# Side-chain edits to a minibinder against nitrogen regulation protein C

A phenylalanine stands out from one helix of nitrogen regulation protein C, our target from Alcaligenaceae, offering an aromatic face amid a site rich in charged side chains. Against it lies a 74-residue helical minibinder. All the structures and binding outcomes here are computed, and none has been measured.

Target sequence: MKTNSFNKKQATEKHVKANKADEENKLTNKNRPFTMDLMTNREREIFLLIKKGLTSKECAIALDLSVRTVEVHRTNLIQKYNVKNIVELVFRINQEERIKNKHP

Starting binder: SEGLWREFERRGEEILRELLKKLSPEEAEELREFFRIVMRLFRENFEKGRVIRNEAEMEESVRLLRKGLEATAQ

Here is the predicted structure of the unmutated complex.
């Protein structure tokens, strides 16, 4: 008895796509480039204010968020980029931006 | 401790002065602005007990700061 090859083909393509995306996410997460492209919209808003020197309290006021919400996004950024703290992330993003501008 | 902060700040100012000698007025202003920004960020995290908790972490922060200032000065 042969299974429906159309249905198997379609399910196999979806499975391969999902697995490929998962593996790319793993590699990207482990060797994630230090660019802002990978930030959520909220993470980017907060990060841009941090790059201007704003504290979490100042970010919260500027974005009409609680300080706790800002700190959660900072923690998420730290985990996403596998850095020790937000200061390191600022330096690594800055370094990447300077390299890109030097070799356009 | 506040002593570690003062030493970190002194070390950062030395690095800044060294790098400013090589720069045009425009490049120098860019570097001073970056320095001001990152020192505020370090201060906030120091006050929260997240960085510069001991001499080893202060040295790590000096190395990070030097690398970042050098990259910005290029």
């Amino acid at each position: 008895m042969k299974t429906n090859s159309f249905n198997k083909k379609q399910a196999t393509e979806k499975h391969v796509k999902a697995n490929k995306a998962d593996e790319e996410n793993k590699l990207t997460n482990k060797n994630r480039p230090f660019t802002m492209d990978l930030m959520t919209n909220r993470e980017r808003e907060i990060f841009l204010l941090i790059k201007k020197g704003l504290t979490s309290k100042e970010c919260a006021i500027a974005l009409d968020l609680s300080v706790r919400t800002v700190e959660v996004h900072r923690t998420n950024l730290i985990q996403k980029y596998n850095v020790k703290n937000i200061v390191e992330l600022v330096f690594r993003i800055n370094q990447e931006e300077r390299i890109k501008n030097k070799h356009p | 401790s506040e002593g570690l902060w003062r030493e970190f700040e002194r070390r950062g100012e030395e690095i800044l002065r060294e790098l400013l000698k090589k720069l045009s007025p425009e490049e120098a202003e860019e570097l001073r602005e970056f320095f001001r920004i990152v020192m505020r960020l370090f201060r906030e995290n120091f006050e929260k007990g997240r960085v510069i908790r001991n001499e080893a972490e202060m040295e790590e922060s000096v190395r990070l700061l030097r690398k970042g200032l050098e990259a910005t000065a290029q």

That phenylalanine is the target's Phe91, and the binder surrounds it with Phe34, Val38 and Phe42 from helix 2 and Leu64 and Leu65 from helix 3. Further along, helix 2 and the following loop meet the target's Glu58, Glu71 and Arg74, while helix 3 spans from the target's Lys84 to its Arg98. Each variant makes one edit to the running best, initially the starting binder, and is compared with it.

## Leu64→Phe

With Leu64→Phe in helix 3, predicted binding is weaker. The leucine rests against the target's Glu88 and Phe91, and the ring keeps both while also reaching Val87. Elsewhere, binder Ile37 picks up target Lys51, and binder Asn45 loses its hydrogen bond to target Arg74. The bulkier ring may nudge the helices out of their fit, so leucine stays.

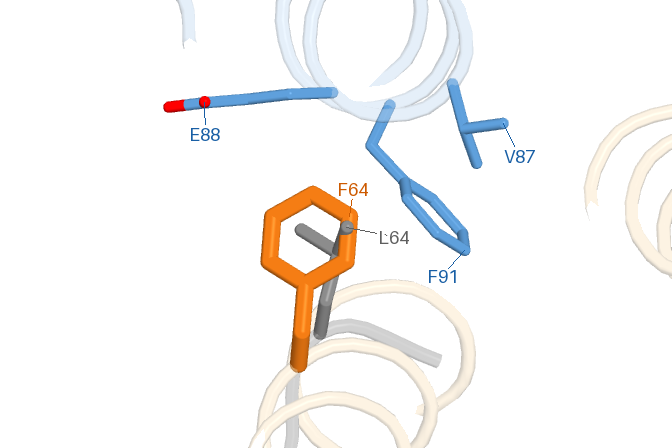
Leu64→Phe beside target Val87, Glu88 and Phe91, with the old side chain gray, the new one orange and the target's residues blue. These views use one predicted model apiece and draw its polar contacts as dashes; only those that persist from model to model count as bonds in the text.

## Leu64→Pro

Leu64→Pro makes predicted binding much weaker. Proline still touches the target's Phe91 but gives up Glu88, and the binder also loses its Glu60 salt bridge to target Lys84 and its Asn45 hydrogen bond. Lacking a backbone NH, proline probably distorts helix 3 as well as covering less surface.

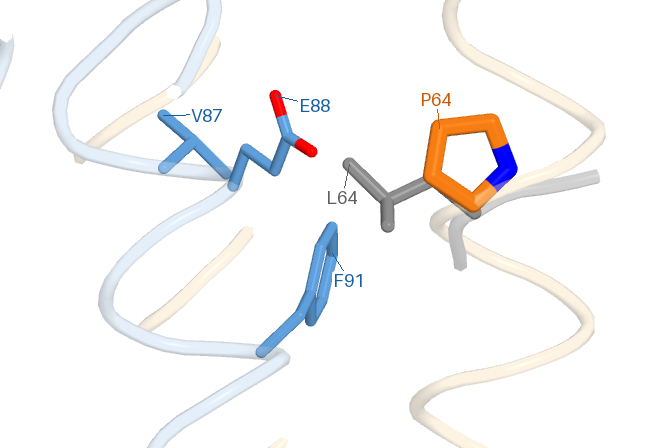
Leu64→Pro with target Val87, Glu88 and Phe91.

## Lys67→Thr

Predicted binding is essentially unchanged by Lys67→Thr in helix 3. The lysine lies near the target's Arg92, a like charge, whereas threonine makes no lasting contact; binder Asn45 again lets go of target Arg74. Any repulsion relieved appears to be small or offset, and the edit is not kept.

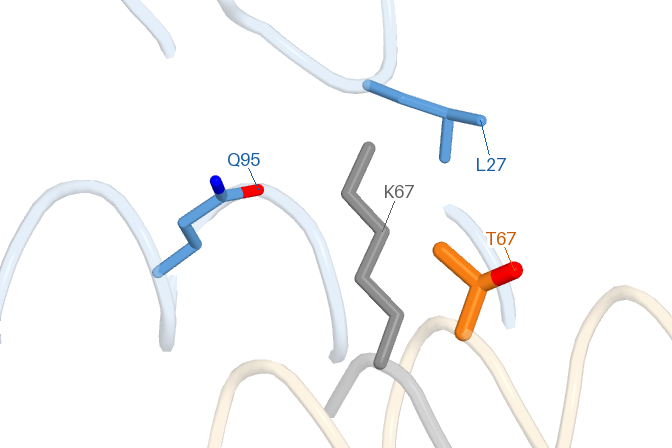
Lys67→Thr with target Leu27 and Gln95.

## Arg40→Met

For Arg40→Met in helix 2, predicted binding is far weaker. Arginine donates a hydrogen bond to the backbone of the target's Gly53 and forms a salt bridge with Glu58. Methionine only grazes Gly53. It is long and flexible too, but has neither charge nor hydrogen-bond donors, which likely explains the loss.

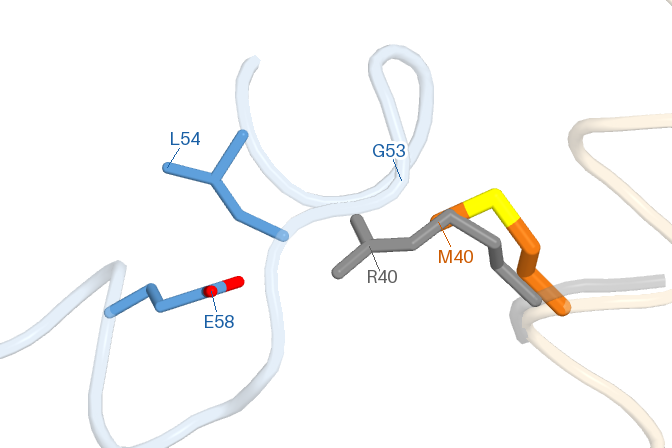
Arg40→Met with target Gly53, Leu54 and Glu58.

## Gly68→Val

Gly68→Val in helix 3 gives much weaker predicted binding. The glycine just brushes the target's Phe91 and Asn94, and with valine the complex cannot be modelled reliably, so there are no new contacts to read. Plausibly, a side chain branched so close to the backbone holds the helix off the target.

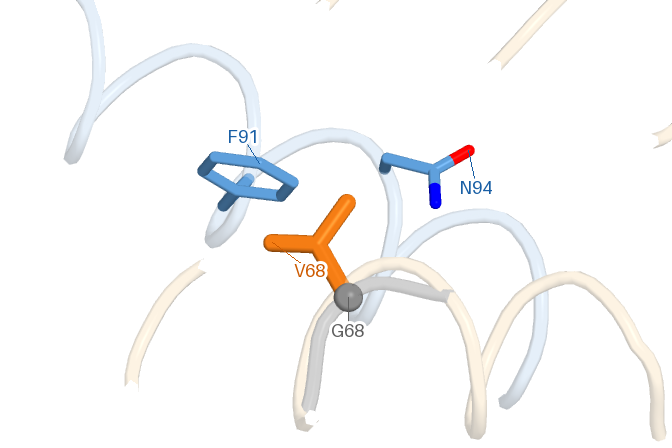
Gly68→Val, with the variant laid onto the earlier design's pose, beside target Phe91 and Asn94.

## Thr72→His

With Thr72→His near the end of helix 3, predicted binding is stronger. Both residues hydrogen-bond to the target's Asn94, lie against Arg98 and make a backbone hydrogen bond to it. Elsewhere, binder Leu41 leaves target Val90, and the Asn45 hydrogen bond disappears. The contacts do not explain the gain, though histidine may fit the same partners better or suit the helix more than β-branched threonine does. This variant becomes the running best.

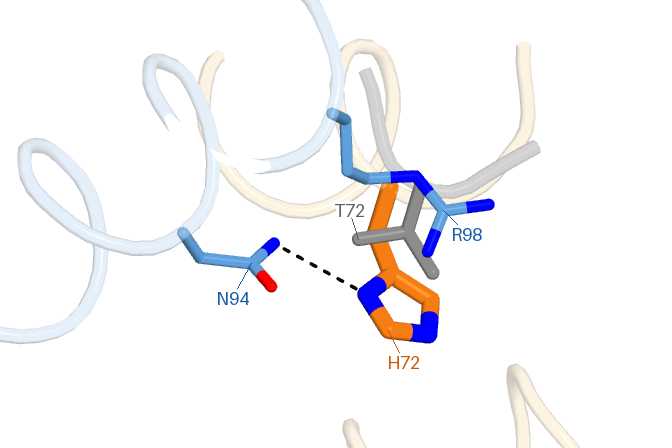
Thr72→His with target Asn94 and Arg98.

## Glu44→Lys

Predicted binding is far weaker after Glu44→Lys in helix 2. The glutamate lies against the target's Thr55, hydrogen-bonds to the backbone of Ser56 and pairs with Arg74, despite the nearby negative charge of Glu71. Lysine retains only a glancing touch on Thr55. Binder Lys48 also loses its salt bridge to target Glu71, and binder Leu41 comes off target Ile50. Reversing the charge seems to unsettle this whole stretch.

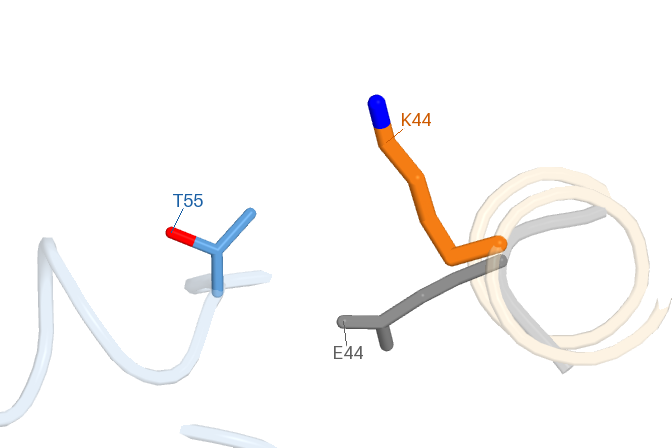
Glu44→Lys, with the old binder laid onto the new pose, beside target Thr55.

## Arg40→Tyr

Arg40→Tyr leaves predicted binding much weaker. Tyrosine finds no stable partner, so the links to the target's Gly53 backbone and Glu58 are both gone. Together with the methionine result, this suggests that the spot needs arginine's positive, hydrogen-bonding tip, which neither a greasy chain nor a phenol can imitate.

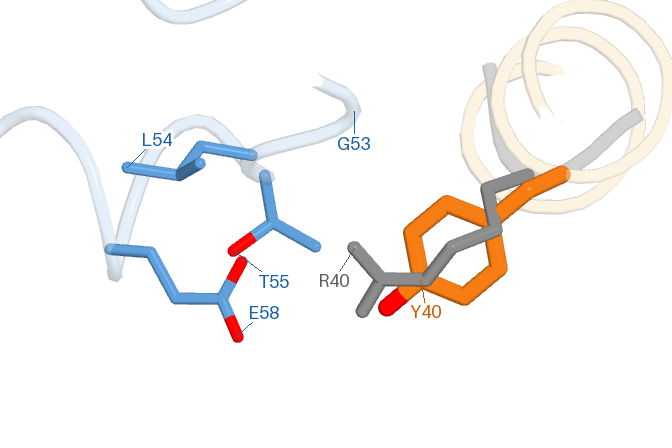
Arg40→Tyr with target Gly53, Leu54, Thr55 and Glu58.

## Asn45→Tyr

Asn45→Tyr in helix 2 makes no real difference to predicted binding. In the running best, the asparagine only skims the target's Arg74, Ile86 and Val87. Tyrosine settles against Asn85, Ile86 and Val87 and hydrogen-bonds to the Ile86 backbone, but binder Phe42 loses target Phe91. One patch of packing may simply be traded for another, and the edit is dropped.

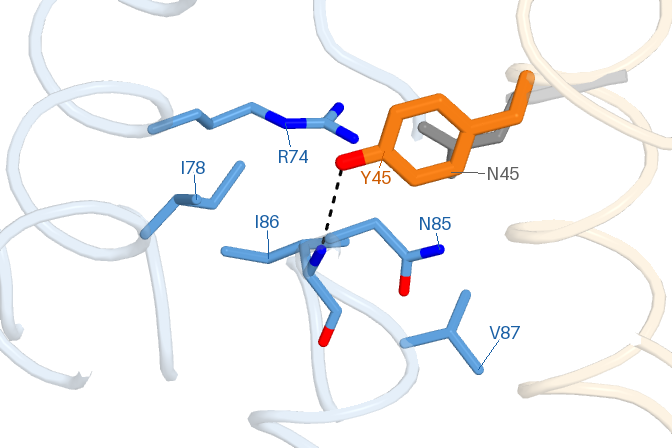
Asn45→Tyr with target Arg74, Asn85, Ile86 and Val87.

## Leu41→Trp

With Leu41→Trp in helix 2, predicted binding is far weaker. The leucine sits against the target's Ile50, and the tryptophan variant yields no trustworthy placement on the target. The likeliest reading is steric: a hollow that accepts leucine has no room for an indole.

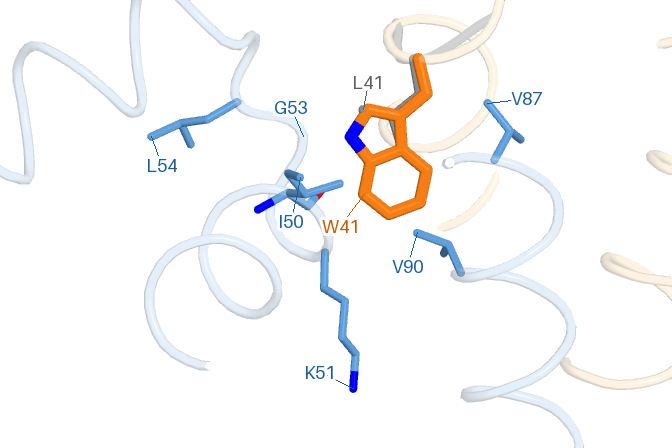
Leu41→Trp, with the variant laid onto the earlier design's pose, among target Ile50, Gly53, Val87 and Val90.

## Glu60→Pro

Predicted binding weakens with Glu60→Pro in helix 3. Glutamate lies along the target's Lys84 and forms a salt bridge with it, while proline has no persistent contact. Binder Leu41 regains target Val90 and binder Asn45 regains its hydrogen bond to target Arg74, without making up the difference. The lost pairing, a strained helix, or both could be responsible.

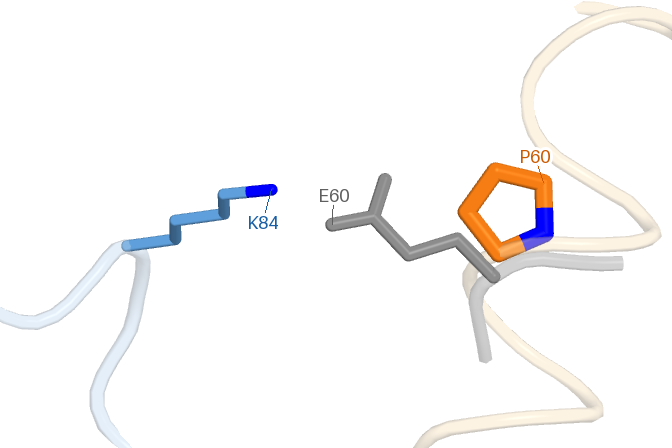
Glu60→Pro with target Lys84.

## His72→Gln

His72→Gln leaves predicted binding about level. Glutamine reproduces histidine's hydrogen bond to the target's Asn94, along with the packing and backbone hydrogen bond at Arg98, and binder Gln74 adds a backbone hydrogen bond to that arginine. The ring therefore seems dispensable, and another polar side chain of similar reach will do. Histidine stays in the running best.

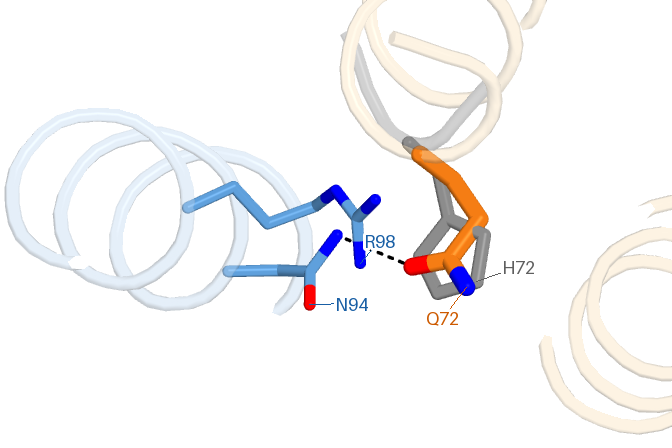
His72→Gln with target Asn94 and Arg98.

## Glu60→Leu

Glu60→Leu gives weaker predicted binding. Leucine makes no steady contact in place of the pairing with the target's Lys84, although binder Leu41 recovers target Val90. Since leucine is comfortable in a helix, backbone strain is an unlikely cause here. This position may be a poor place for a nonpolar side chain.

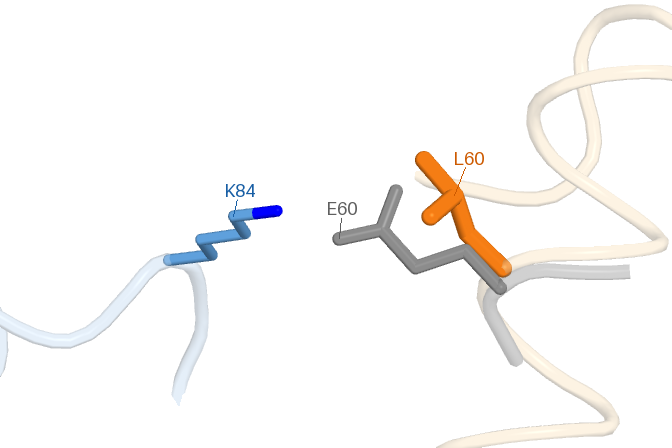
Glu60→Leu with target Lys84.

## Asn45→Asp

Predicted binding is stronger with Asn45→Asp. Where asparagine only skims the target, aspartate, almost identical in shape, forms a salt bridge with its Arg74. Binder Glu44 gives up that arginine and adds a hydrogen bond to target Ser56, and binder Lys48 is no longer close to the arginine's like charge. The new acid appears to let these polar groups share out their partners more favorably. Asp45 joins His72 in the running best.

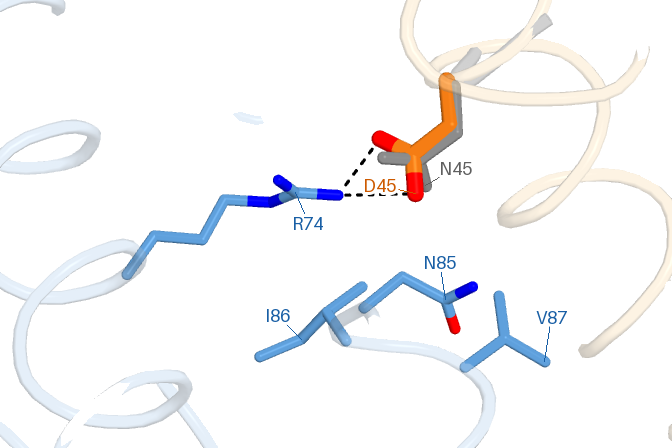
Asn45→Asp with target Arg74, Asn85, Ile86 and Val87.

## Glu60→Arg

Glu60→Arg has no appreciable effect on predicted binding. The salt bridge to the target's Lys84 goes, and arginine makes no regular contact in its place. That bridge therefore seems inessential, at least with Asp45 present. What glutamate and arginine share, and proline and leucine lack, is a charged, water-loving tip, which may matter more than the pairing. Glutamate is retained.

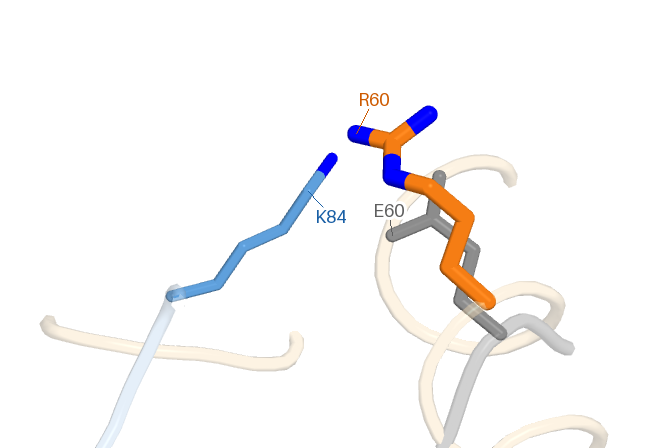
Glu60→Arg with target Lys84.

## Ile37→Ser

With Ile37→Ser in helix 2, predicted binding holds roughly steady. Isoleucine leans on the target's Lys52; serine keeps that contact and adds a hydrogen bond to the lysine's backbone. The polar bond may compensate for the smaller nonpolar surface, but with no net gain the isoleucine remains.

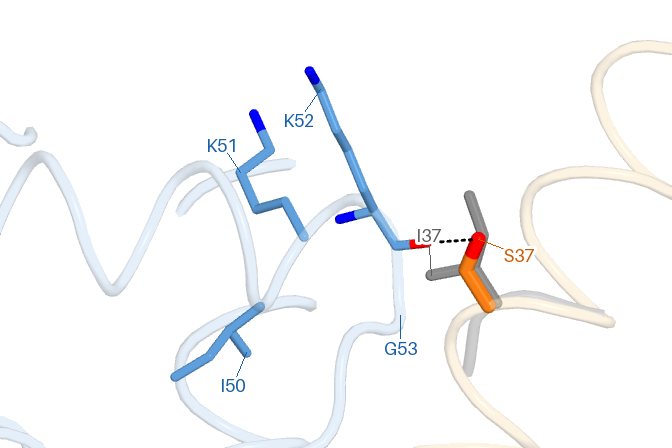
Ile37→Ser with target Ile50, Lys51, Lys52 and Gly53.

## Gly68→Tyr

Predicted binding is weaker for Gly68→Tyr. Glycine scarcely meets the target's Phe91, whereas tyrosine presses against both it and Val87. However, binder Phe34 loses target Phe91 and Asn94, and binder Val38 loses Phe91 too. The new ring apparently displaces existing packing. Although tyrosine costs less than valine did, both suggest that glycine is useful for the space it leaves.

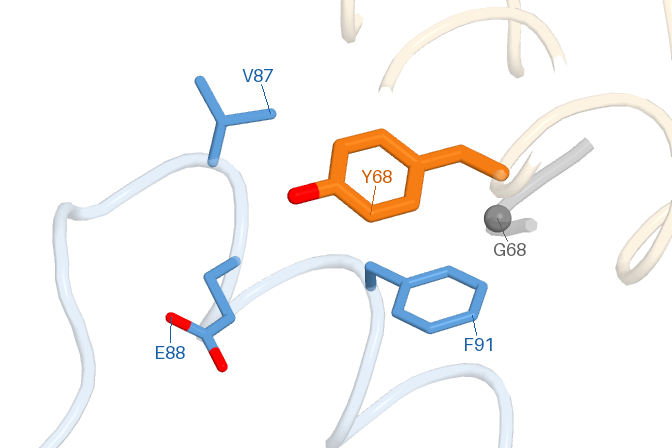
Gly68→Tyr with target Val87, Glu88 and Phe91.

## Arg63→Glu

Arg63→Glu in helix 3 leaves predicted binding much as it was. Neither side chain engages the target consistently, so the charge reversal presumably plays out in solvent. The edit is not carried forward.

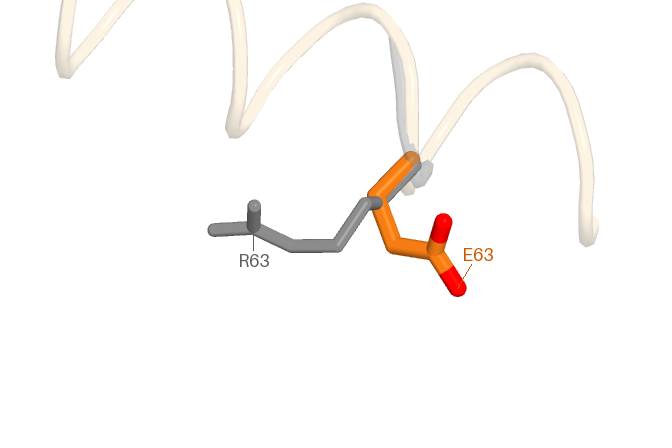
Arg63→Glu, with no target residue close enough to be drawn.

## Leu65→Lys

Predicted binding barely moves with Leu65→Lys in helix 3. By now the leucine only brushes the target's Phe91, and lysine does the same, perhaps through the hydrocarbon part of its chain. The position seems peripheral enough to accept a charge, and the running best keeps leucine.

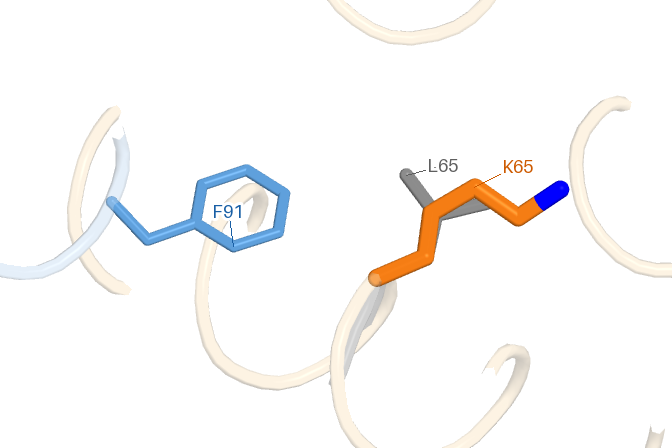
Leu65→Lys with target Phe91.

## The design with Thr72→His and Asn45→Asp

The best design overall carries Thr72→His and Asn45→Asp. Its predicted binding is much stronger than the starting binder's, and its interface is modelled with confidence.

Final binder: SEGLWREFERRGEEILRELLKKLSPEEAEELREFFRIVMRLFREDFEKGRVIRNEAEMEESVRLLRKGLEAHAQ

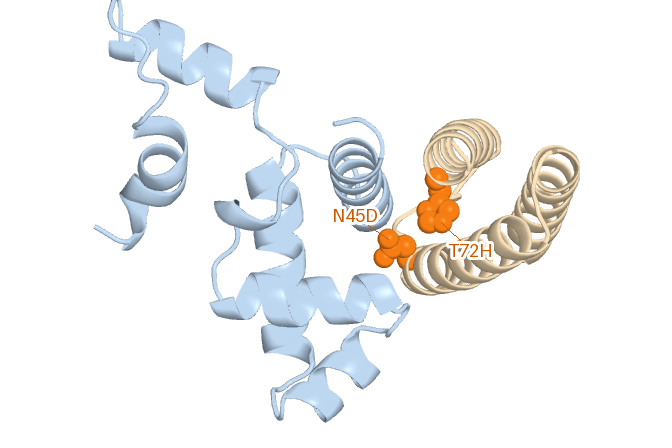
The whole final complex, with the target pale blue, the binder pale orange and the side chains that differ from the start as orange spheres.

## What this target wants from a binder

The predictions favor a close-fitting nonpolar cluster around the target's Phe91, supplied by binder Phe34, Val38, Phe42 and Leu64, with Leu41 against the target's Ile50. The first three were never edited, so their role rests on contacts alone. Leucine is preferred over the large aromatics tried at binder positions 41 and 64, and glycine at 68 appears to let helix 3 approach closely.

Beside that cluster, the predictions favor precisely placed charges. Binder Arg40 serves the target's Gly53 backbone and Glu58, Glu44 serves Thr55 and Ser56, and Asp45 pairs with Arg74. Binder Lys48 and Arg50, also unedited, pair with the target's Glu71. At binder position 72, histidine or glutamine suits the target's Asn94 and Arg98, while position 60 does best with a charged residue, of either sign in these variants. Positions 37, 63, 65 and 67 tolerate the substitutions tried.

The changes to avoid, by these predictions, are proline within helix 3, extra bulk at binder positions 41, 64 or 68, a nonpolar residue at 60, the loss of Arg40 and a positive charge at 44. Added contacts around the target's Val87 and Phe91 bring no predicted gain when they displace packing that is already there.